# Substitutions in an antibody Fv modeled against a galectin

The target is a galectin from Cyprinodon variegatus: GGTRRLNLVCLKHFLSNVPFPPRFYVNLRHLHGIALHYNPRLCENTVVRNSLLDGQWGTEERGGAMPFQKGQPFTLTIICKECSFRILVNEMFAHCFTHRFFPLHNINILEIDGDIQLTSVSF

The starting Fv, with residues prefixed H: (heavy) or L: (light) and numbered sequentially along each chain, is: VH: QVQLVQSGAEVKKPGSSVKVSCKASGGTFKDRYISWVRQAPGQGLEWMGGILIIIGAANYAQKFQGRVTITADESTSTAYMELSSLRSEDTAVYYCARAGSNLGNARIFAIWGQGTMVTVSS VL: DIQMTQSPSTLSASVGDRVTITCRASQSIYSYLAWYQQKPGKAPKLLIYKASSLQSGVPSRFSGSGSGTEFTLTISSLQPDDFATYYCQQDLIPPLTFGGGTKVEIK

Co-folded model of the target and the binder:
Amino acid sequence: GGTRRLNLVCLKHFLSNVPFPPRFYVNLRHLHGIALHYNPRLCENTVVRNSLLDGQWGTEERGGAMPFQKGQPFTLTIICKECSFRILVNEMFAHCFTHRFFPLHNINILEIDGDIQLTSVSF
Amino acid sequence: QVQLVQSGAEVKKPGSSVKVSCKASGGTFKDRYISWVRQAPGQGLEWMGGILIIIGAANYAQKFQGRVTITADESTSTAYMELSSLRSEDTAVYYCARAGSNLGNARIFAIWGQGTMVTVSS
Amino acid sequence: DIQMTQSPSTLSASVGDRVTITCRASQSIYSYLAWYQQKPGKAPKLLIYKASSLQSGVPSRFSGSGSGTEFTLTISSLQPDDFATYYCQQDLIPPLTFGGGTKVEIK
Repeated sequence: GGTRRLNLVCLKHFLSNVPFPPRFYVNLRHLHGIALHYNPRLCENTVVRNSLLDGQWGTEERGGAMPFQKGQPFTLTIICKECSFRILVNEMFAHCFTHRFFPLHNINILEIDGDIQLTSVSF
Repeated sequence: QVQLVQSGAEVKKPGSSVKVSCKASGGTFKDRYISWVRQAPGQGLEWMGGILIIIGAANYAQKFQGRVTITADESTSTAYMELSSLRSEDTAVYYCARAGSNLGNARIFAIWGQGTMVTVSS
Repeated sequence: DIQMTQSPSTLSASVGDRVTITCRASQSIYSYLAWYQQKPGKAPKLLIYKASSLQSGVPSRFSGSGSGTEFTLTISSLQPDDFATYYCQQDLIPPLTFGGGTKVEIK
């Protein structure tokens, strides 16, 4: 019961076998903005993380691992902790993103797009 | 350096339960997946289940569903595996295992405990 | 469940031989395959992950290849330290499953 909040997102995805390096994103958002934009870009060998608040993109965070490979399935888990999102790929820690948007309970919309084949989503 | 240290050998009677501990040191515990793998004498390796510690979510091989419980205590950096309704065929060495850093998959076992021999005999 | 079939079950070889061990998955596991070495009374030791990536500290005479359903572990020139049992493991989806093992013995 209770209002759904995106405390835990477990996604199973397969990167499509396209002739170009794939990219995709996962947005955890509220009605008017994006609390977390999680954007693996295989062509740049980086995972871009950002926010879209009050109509403006924040500072991109690009450091850390690139755990995604073309044509390989993966599990992505995004956990909303008190101070940060913790992101796991294949159940291994990959990235941490300090919260820029509050209150956390308003982060209740999941948006996924890009060069992936979605097999399952769970909360 | 990450180490997994398991509890000592146990001798148990059929029908009883055993609880094996696995204490982690030298690394981050809460962001990890810990698996339990057993090996009967002269036999191969068998995955029993594992736990994603940060959310407390355990999953089990169907063969052990209903008899095995895997838990973790973050305050002591210790994972536990409890196997109930023991039979003689449960005699085995029980290992805990986890991935190392930067392997890209938590289900690749780079770090193993030393093993715990559990003997089930009348 | 994904079944892992490993062959041969036992292999006799001499120091210096090229040794090849085969592992077959019942369905595609892409490159989610690991290889382990185990000596009597010891925990397994990771050799290869992601089908072909060499674990840190493992001698370069070990190599892995394959994707999909067919995988091999190769020891290019067998050394005395390599007499052991070898296991493959799929790490794509639980239940995690191992091959039956290949015991490499001195000829």

All structures and binding outcomes here are computed predictions, not measurements.

## Round 1: H:57 and L:96

Changing A to K at position H:57 and L to V at position L:96 looks, honestly, like a large improvement in predicted binding. Neither position, in CDR-H2 and CDR-L3 respectively, holds a steady target contact before or after. Elsewhere, H:Y33 comes to rest against target E91, but the contacts leave the size of the gain unexplained. Both substitutions enter the running best.

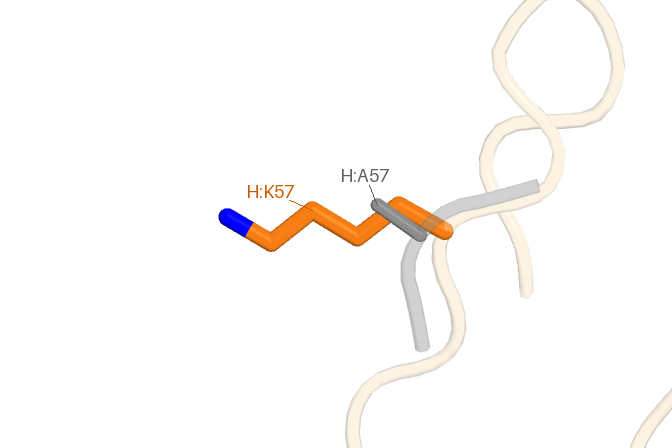
A to K at H:57, with no target residue near enough to draw; close-ups show old side chains in gray, new ones in orange and target residues in blue. The close-ups each come from a single predicted structure, whose polar contacts are dashed; the text follows the consensus of the predictions, so the two can differ.

## Round 2: H:58, H:103 and L:94

After A to T at position H:58, L to S at position H:103 and P to Y at position L:94, predicted binding is stronger. H:58 stays clear of the target, and H:103 still grazes M92. Where proline made no steady contact, L:Y94 lies against target E91 and hydrogen-bonds to it. A hydroxyl on a long aromatic side chain suits a carboxylate, making this the likeliest contributor, though it is not isolated.

L:L92 also regains target P73, while H:D31 loses F93, H:I54 loses R86 and H:G104 gives up its backbone hydrogen bond to N90. All three substitutions join the running best.

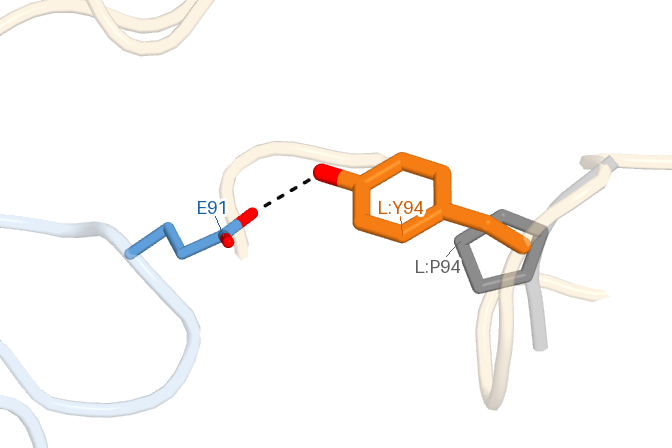
P to Y at L:94, with target E91.

## Round 3: H:33, H:55 and L:32

Assuming the binder acquires Y to N at position H:33, I to Y at position H:55 and Y to N at position L:32, the modeled complex will be far less stable. H:N33 hydrogen-bonds to target E91 where the ring used to lean, and H:Y55 adds R5 to its I79 contact. L:N32 bonds to Q72 but abandons both the ring and backbone of P73. The new polar contacts probably cannot replace the lost aromatic surface. The running best stands.

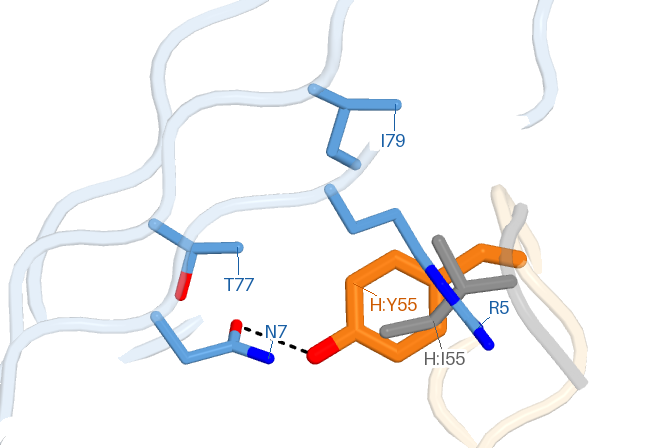
I to Y at H:55, with target R5, N7, T77 and I79.

## Round 4: H:54 and H:107

What I to Y at position H:54 and R to Q at position H:107 produce is much weaker predicted binding. H:Y54 keeps target I79 and also reaches K81. In CDR-H3, however, neutral glutamine only brushes E91, with which arginine formed a salt bridge. Losing that charge pair is a plausible cause, although the bulkier tyrosine may contribute. Neither is kept.

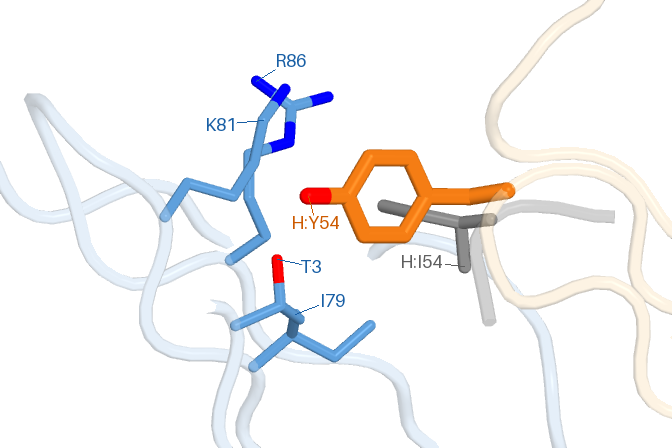
I to Y at H:54, with target T3, I79, K81 and R86.

## Round 5: H:106, H:107 and L:31

The mutant with A to L at position H:106, R to K at position H:107 and S to D at position L:31 looks like a long step backward in predicted binding. It cannot be placed reliably on the target, so its contacts are unknown. In the running best, which remains, H:A106 bonds backbone to backbone with target N90 and nestles against E91 and M92. Leucine may not fit there. H:R107 pairs with E91, while L:S31 merely skims Q72.

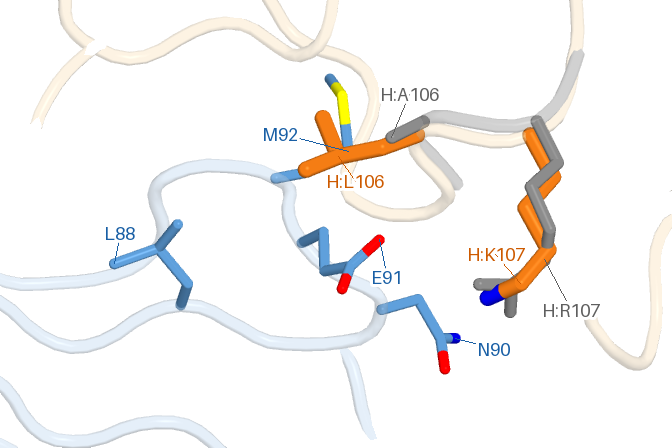
A to L at H:106 and R to K at H:107, laid onto the earlier pose, with target L88, N90, E91 and M92.

## Round 6: H:101, H:105 and L:94

Following S to P at position H:101, N to S at position H:105 and Y to H at position L:94, binding is predicted to be weaker. H:101 grazes target M92 either way. The shorter H:S105 loosens its hold on N90, and L:H94 scarcely reaches E91, losing the hydrogen bond. H:I54 gains R86, but H:L52, H:A99 and L:L92 lose E91, M92 and P73 respectively. Shorter side chains seem to slacken the interface, and the running best is unchanged.

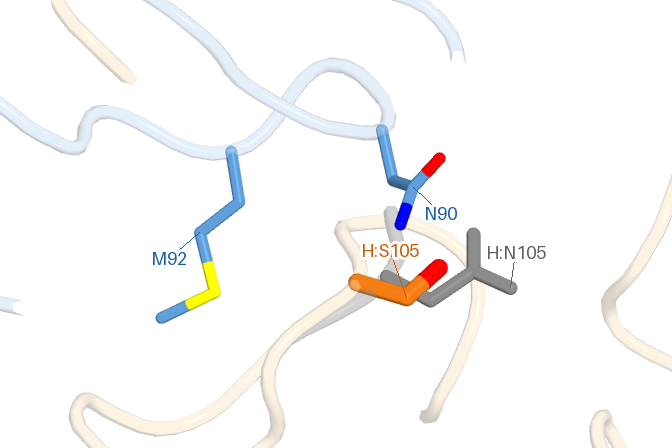
N to S at H:105, with target N90 and M92.

## Round 7: H:30 and H:56

If the binder takes K to S at position H:30 and G to D at position H:56, the complex is expected to be about as stable as before. Neither position engages the target steadily in either form. H:K57 gains a salt bridge to target E91 and H:G104 recovers its bond to N90, yet these bring no evident net benefit. The substitutions are not carried forward.

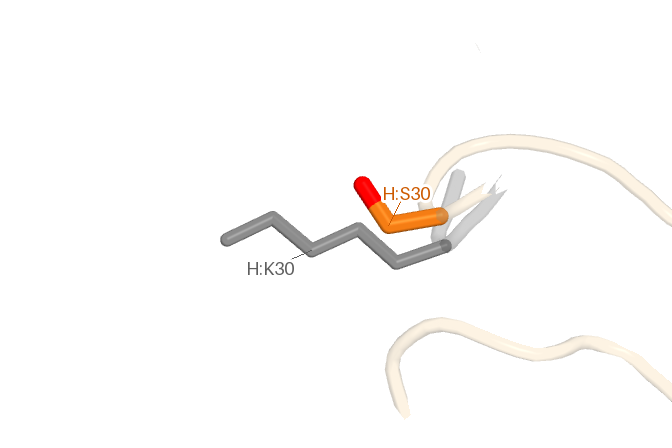
K to S at H:30, with no target residue near enough to draw.

## Round 8: H:33, H:57 and L:94

Y to F at position H:33, K to S at position H:57 and Y to N at position L:94 together produce weaker computed binding. H:F33 still rests on target E91, and H:57 remains out of steady contact. L:N94 loses E91 altogether, as does H:L52, although H:G104 bonds to N90. As with histidine, a shorter residue at L:94 appears unable to match tyrosine's reach. The running best holds.

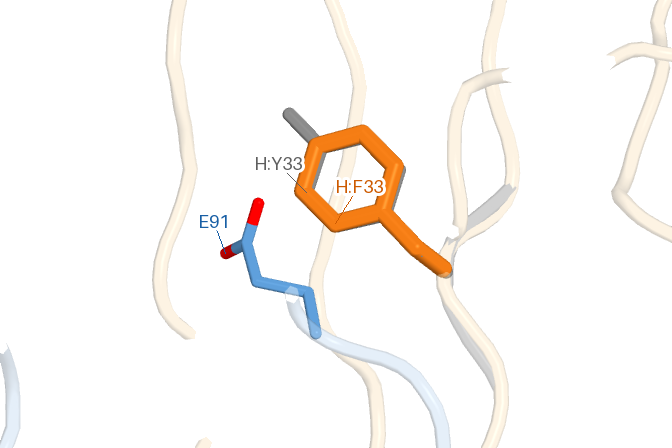
Y to F at H:33, the old binder laid onto the new pose, with target E91.

## Round 9: H:55, H:107 and L:31

Combining I to Q at position H:55, R to K at position H:107 and S to Q at position L:31 looks like a major setback for predicted binding. The contacts do not explain it well. H:Q55 keeps target I79 and adds R5, including a backbone hydrogen bond; H:K107 preserves the E91 salt bridge; L:31 still skims Q72. Perhaps a polar amide suits I79 poorly, or lysine cannot replace arginine's broad guanidinium group. None is retained.

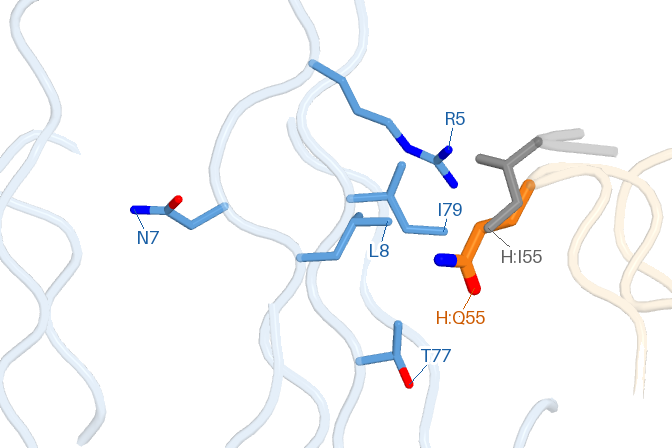
I to Q at H:55, with target R5, N7, L8, T77 and I79.

## Round 10: H:55, L:30 and L:32

Binding after I to F at position H:55, Y to D at position L:30 and Y to F at position L:32 is predicted to be far weaker. No dependable arrangement of the complex emerges. Previously, H:I55 met target I79 and both CDR-L1 tyrosines flanked P73, with L:Y32 bonding to its backbone. Aromatic rings pair well with proline, and a small, charged aspartate is probably a poor stand-in, but blame cannot be assigned. The running best stays.

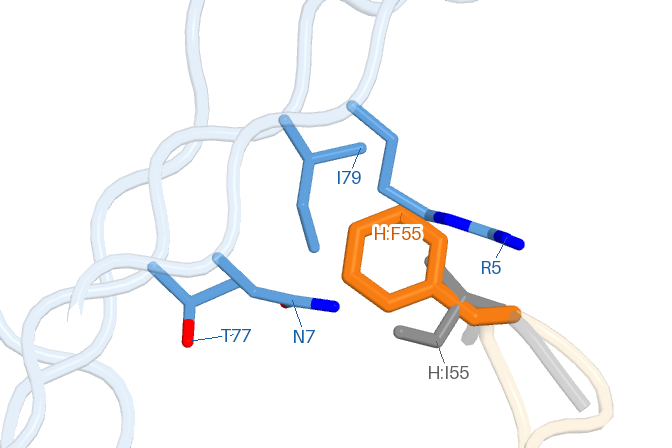
I to F at H:55, laid onto the earlier pose, with target R5, N7, T77 and I79.

## Round 11: H:105 and H:110

With N to S at position H:105 and A to G at position H:110, the modeled complex will be less stable. Serine again only brushes target N90 and M92, where asparagine sat firmly against N90. H:110 has no steady target contact, but glycine could make CDR-H3 more flexible. H:A106 loses M92 while H:G104 bonds to N90. The echo of round 6 suggests that asparagine's extra reach matters. Both substitutions are dropped.

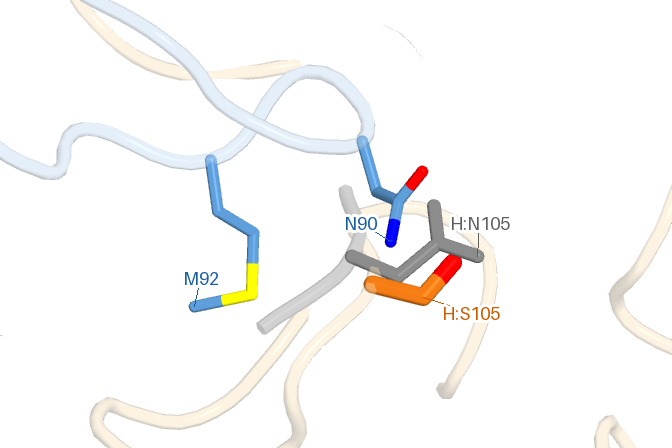
N to S at H:105, with target N90 and M92.

## Round 12: H:32, H:55 and L:94

What R to D at position H:32, I to R at position H:55 and Y to V at position L:94 yield is weaker predicted binding. The binder shifts on the target. H:R55 leaves I79 to hydrogen-bond with the backbone of C43, L:V94 trades E91 for a glancing touch on F20, and H:32 loses its faint contact with M92. H:A99 and L:L92 also release M92 and P73. Giving up anchors on both chains plausibly allows the slide. The running best remains.

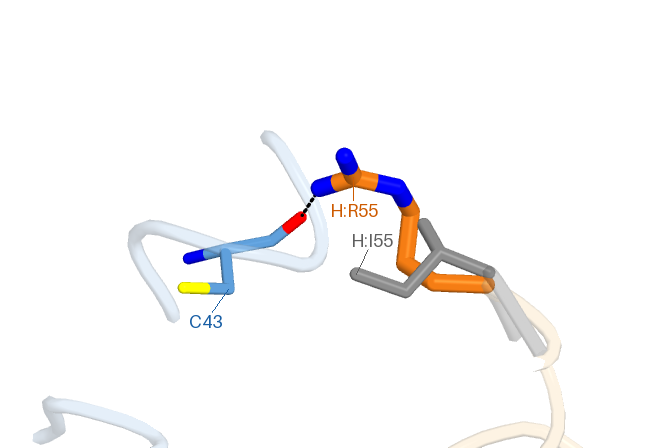
I to R at H:55, the old binder laid onto the new pose, with target C43.

## Round 13: H:106 and L:92

The mutant carrying A to L at position H:106 and L to S at position L:92 looks much worse in predicted binding. As in round 5, which shares H:L106, its placement is too uncertain to read contacts from. The recurrence suggests that leucine crowds the snug site by target N90, E91 and M92. Serine at L:92 would also offer P73 less nonpolar surface. Neither is adopted.

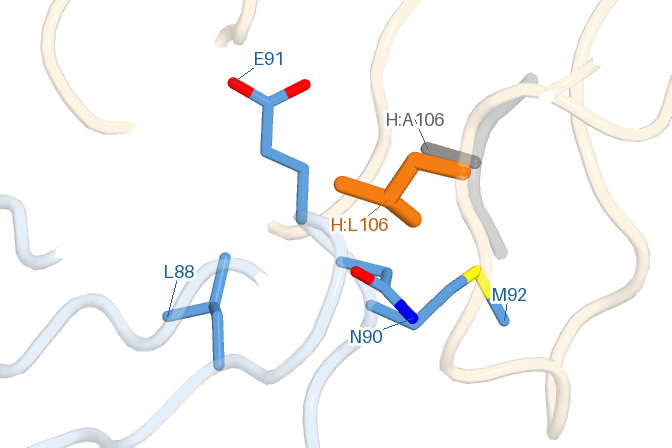
A to L at H:106, laid onto the earlier pose, with target L88, N90, E91 and M92.

## Round 14: H:52 and H:103

After L to Y at position H:52 and S to T at position H:103, computed binding is much weaker. H:Y52 keeps target L88 but loses E91, while H:103 still grazes M92. H:Y33, H:I54 and L:L92 come away from E91, I79 and P73 respectively. Such scattered losses suggest that the larger ring props the surfaces apart. The running best is kept.

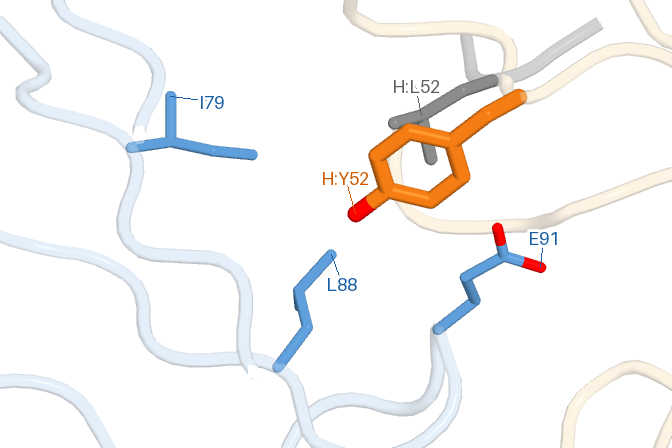
L to Y at H:52, with target I79, L88 and E91.

## Round 15: H:31, H:54 and H:55

Should the binder acquire D to Q at position H:31, I to M at position H:54 and I to F at position H:55, the complex is expected to be far less stable. The variant has no trustworthy docking position. Neutral glutamine cannot reproduce the H:D31 salt bridge to target R86, and both isoleucines that met I79 are replaced. Charge and shape may each matter. The variant is set aside.

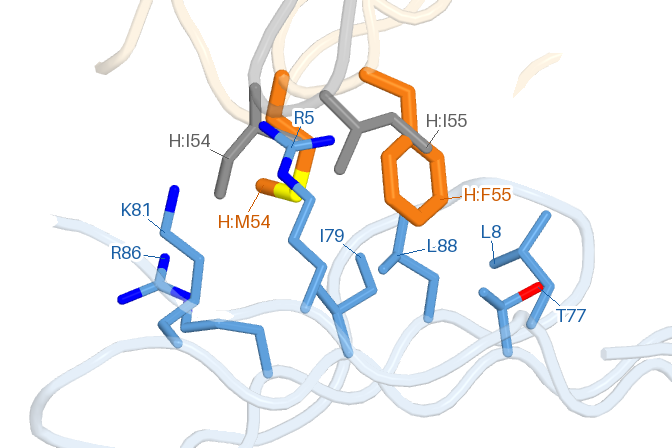
I to F at H:55 and I to M at H:54, with target R5, L8, T77, I79, K81, R86 and L88.

## Round 16: H:31, H:107 and L:30

D to R at position H:31, R to M at position H:107 and Y to I at position L:30 produce much weaker predicted binding. Again the binding geometry is unresolved. In the earlier arrangement, H:R31 would face the like charge of target R86, H:M107 could not form a salt bridge with E91, and P73 would lose an aromatic neighbor. Any of these could be responsible. The running best stands.

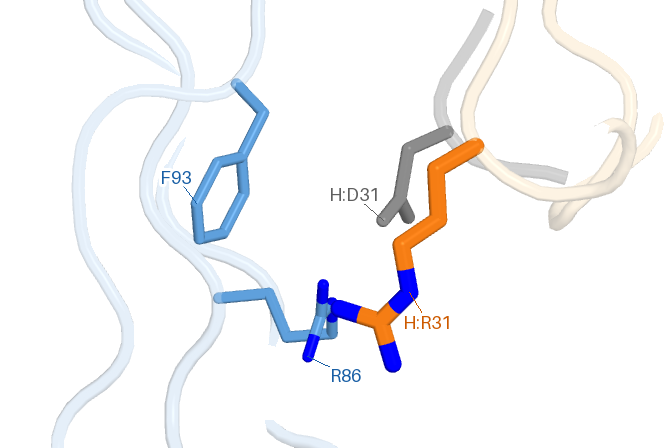
D to R at H:31, laid onto the earlier pose, with target R86 and F93.

## Round 17: H:103 and L:32

Changing S to L at position H:103 and Y to F at position L:32 looks like a step backward in predicted binding. L:F32 still lies against target P73 but lacks the hydroxyl that bonded to its backbone. H:L103, the starting residue, loses serine's light touch on M92, while H:G104 bonds to N90. The missing hydroxyl is a reasonable explanation, though the reversion may share responsibility. Neither is kept.

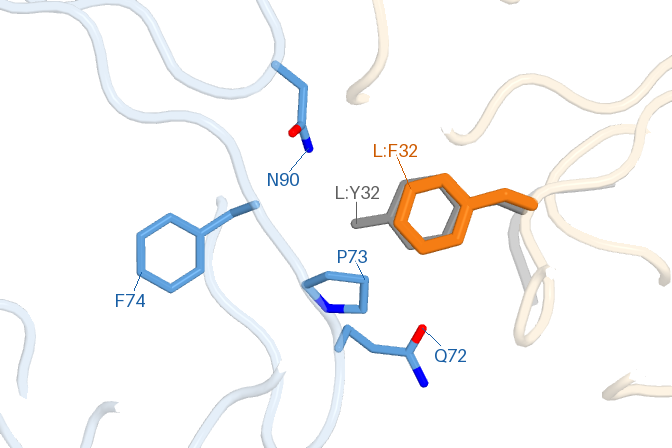
Y to F at L:32, with target Q72, P73, F74 and N90.

## What the target asks of a binder

The best design overall comes from round 2 and carries H:K57, H:T58, H:S103, L:Y94 and L:V96. It is predicted to bind far better than the start, with moderate confidence in the modeled interface.

Its sequence is: VH: QVQLVQSGAEVKKPGSSVKVSCKASGGTFKDRYISWVRQAPGQGLEWMGGILIIIGKTNYAQKFQGRVTITADESTSTAYMELSSLRSEDTAVYYCARAGSNSGNARIFAIWGQGTMVTVSS VL: DIQMTQSPSTLSASVGDRVTITCRASQSIYSYLAWYQQKPGKAPKLLIYKASSLQSGVPSRFSGSGSGTEFTLTISSLQPDDFATYYCQQDLIYPVTFGGGTKVEIK

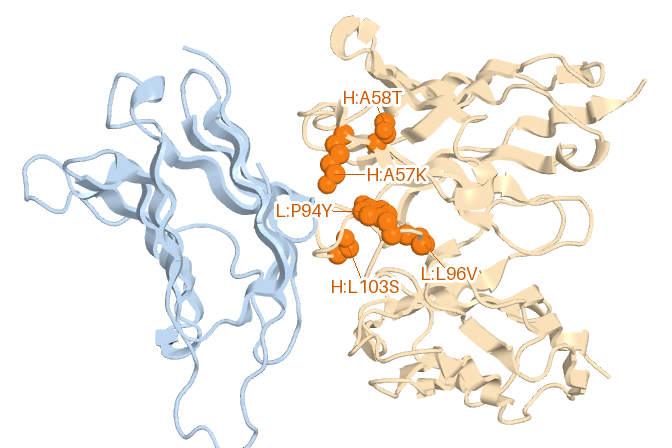
The whole final complex, with the target pale blue, the binder pale orange and side chains that differ from the start as orange spheres.

Because substitutions come in groups, each preference is an inference. The predictions favor surrounding target E91 with arginine at H:107 for charge, tyrosine at L:94 for reach and hydrogen bonding, and a ring at H:33. Along target N90 to M92, they favor asparagine at H:105 and small alanine at H:106, with H:A99 supporting M92.

On the neighboring strands, the models prefer aspartate at H:31 opposite target R86, and branched aliphatic residues at H:52, H:54 and H:55 against L88 and I79. Target P73 is best served by L:L92 and tyrosines at L:30 and L:32, the latter bonding to its backbone.

The predictions disfavor extra bulk at H:52 or H:106, aromatic or polar replacements for the CDR-H2 isoleucines, shorter side chains at H:105 or L:94, and disruption of either salt bridge. A new contact elsewhere does not reliably repay the loss of one of these.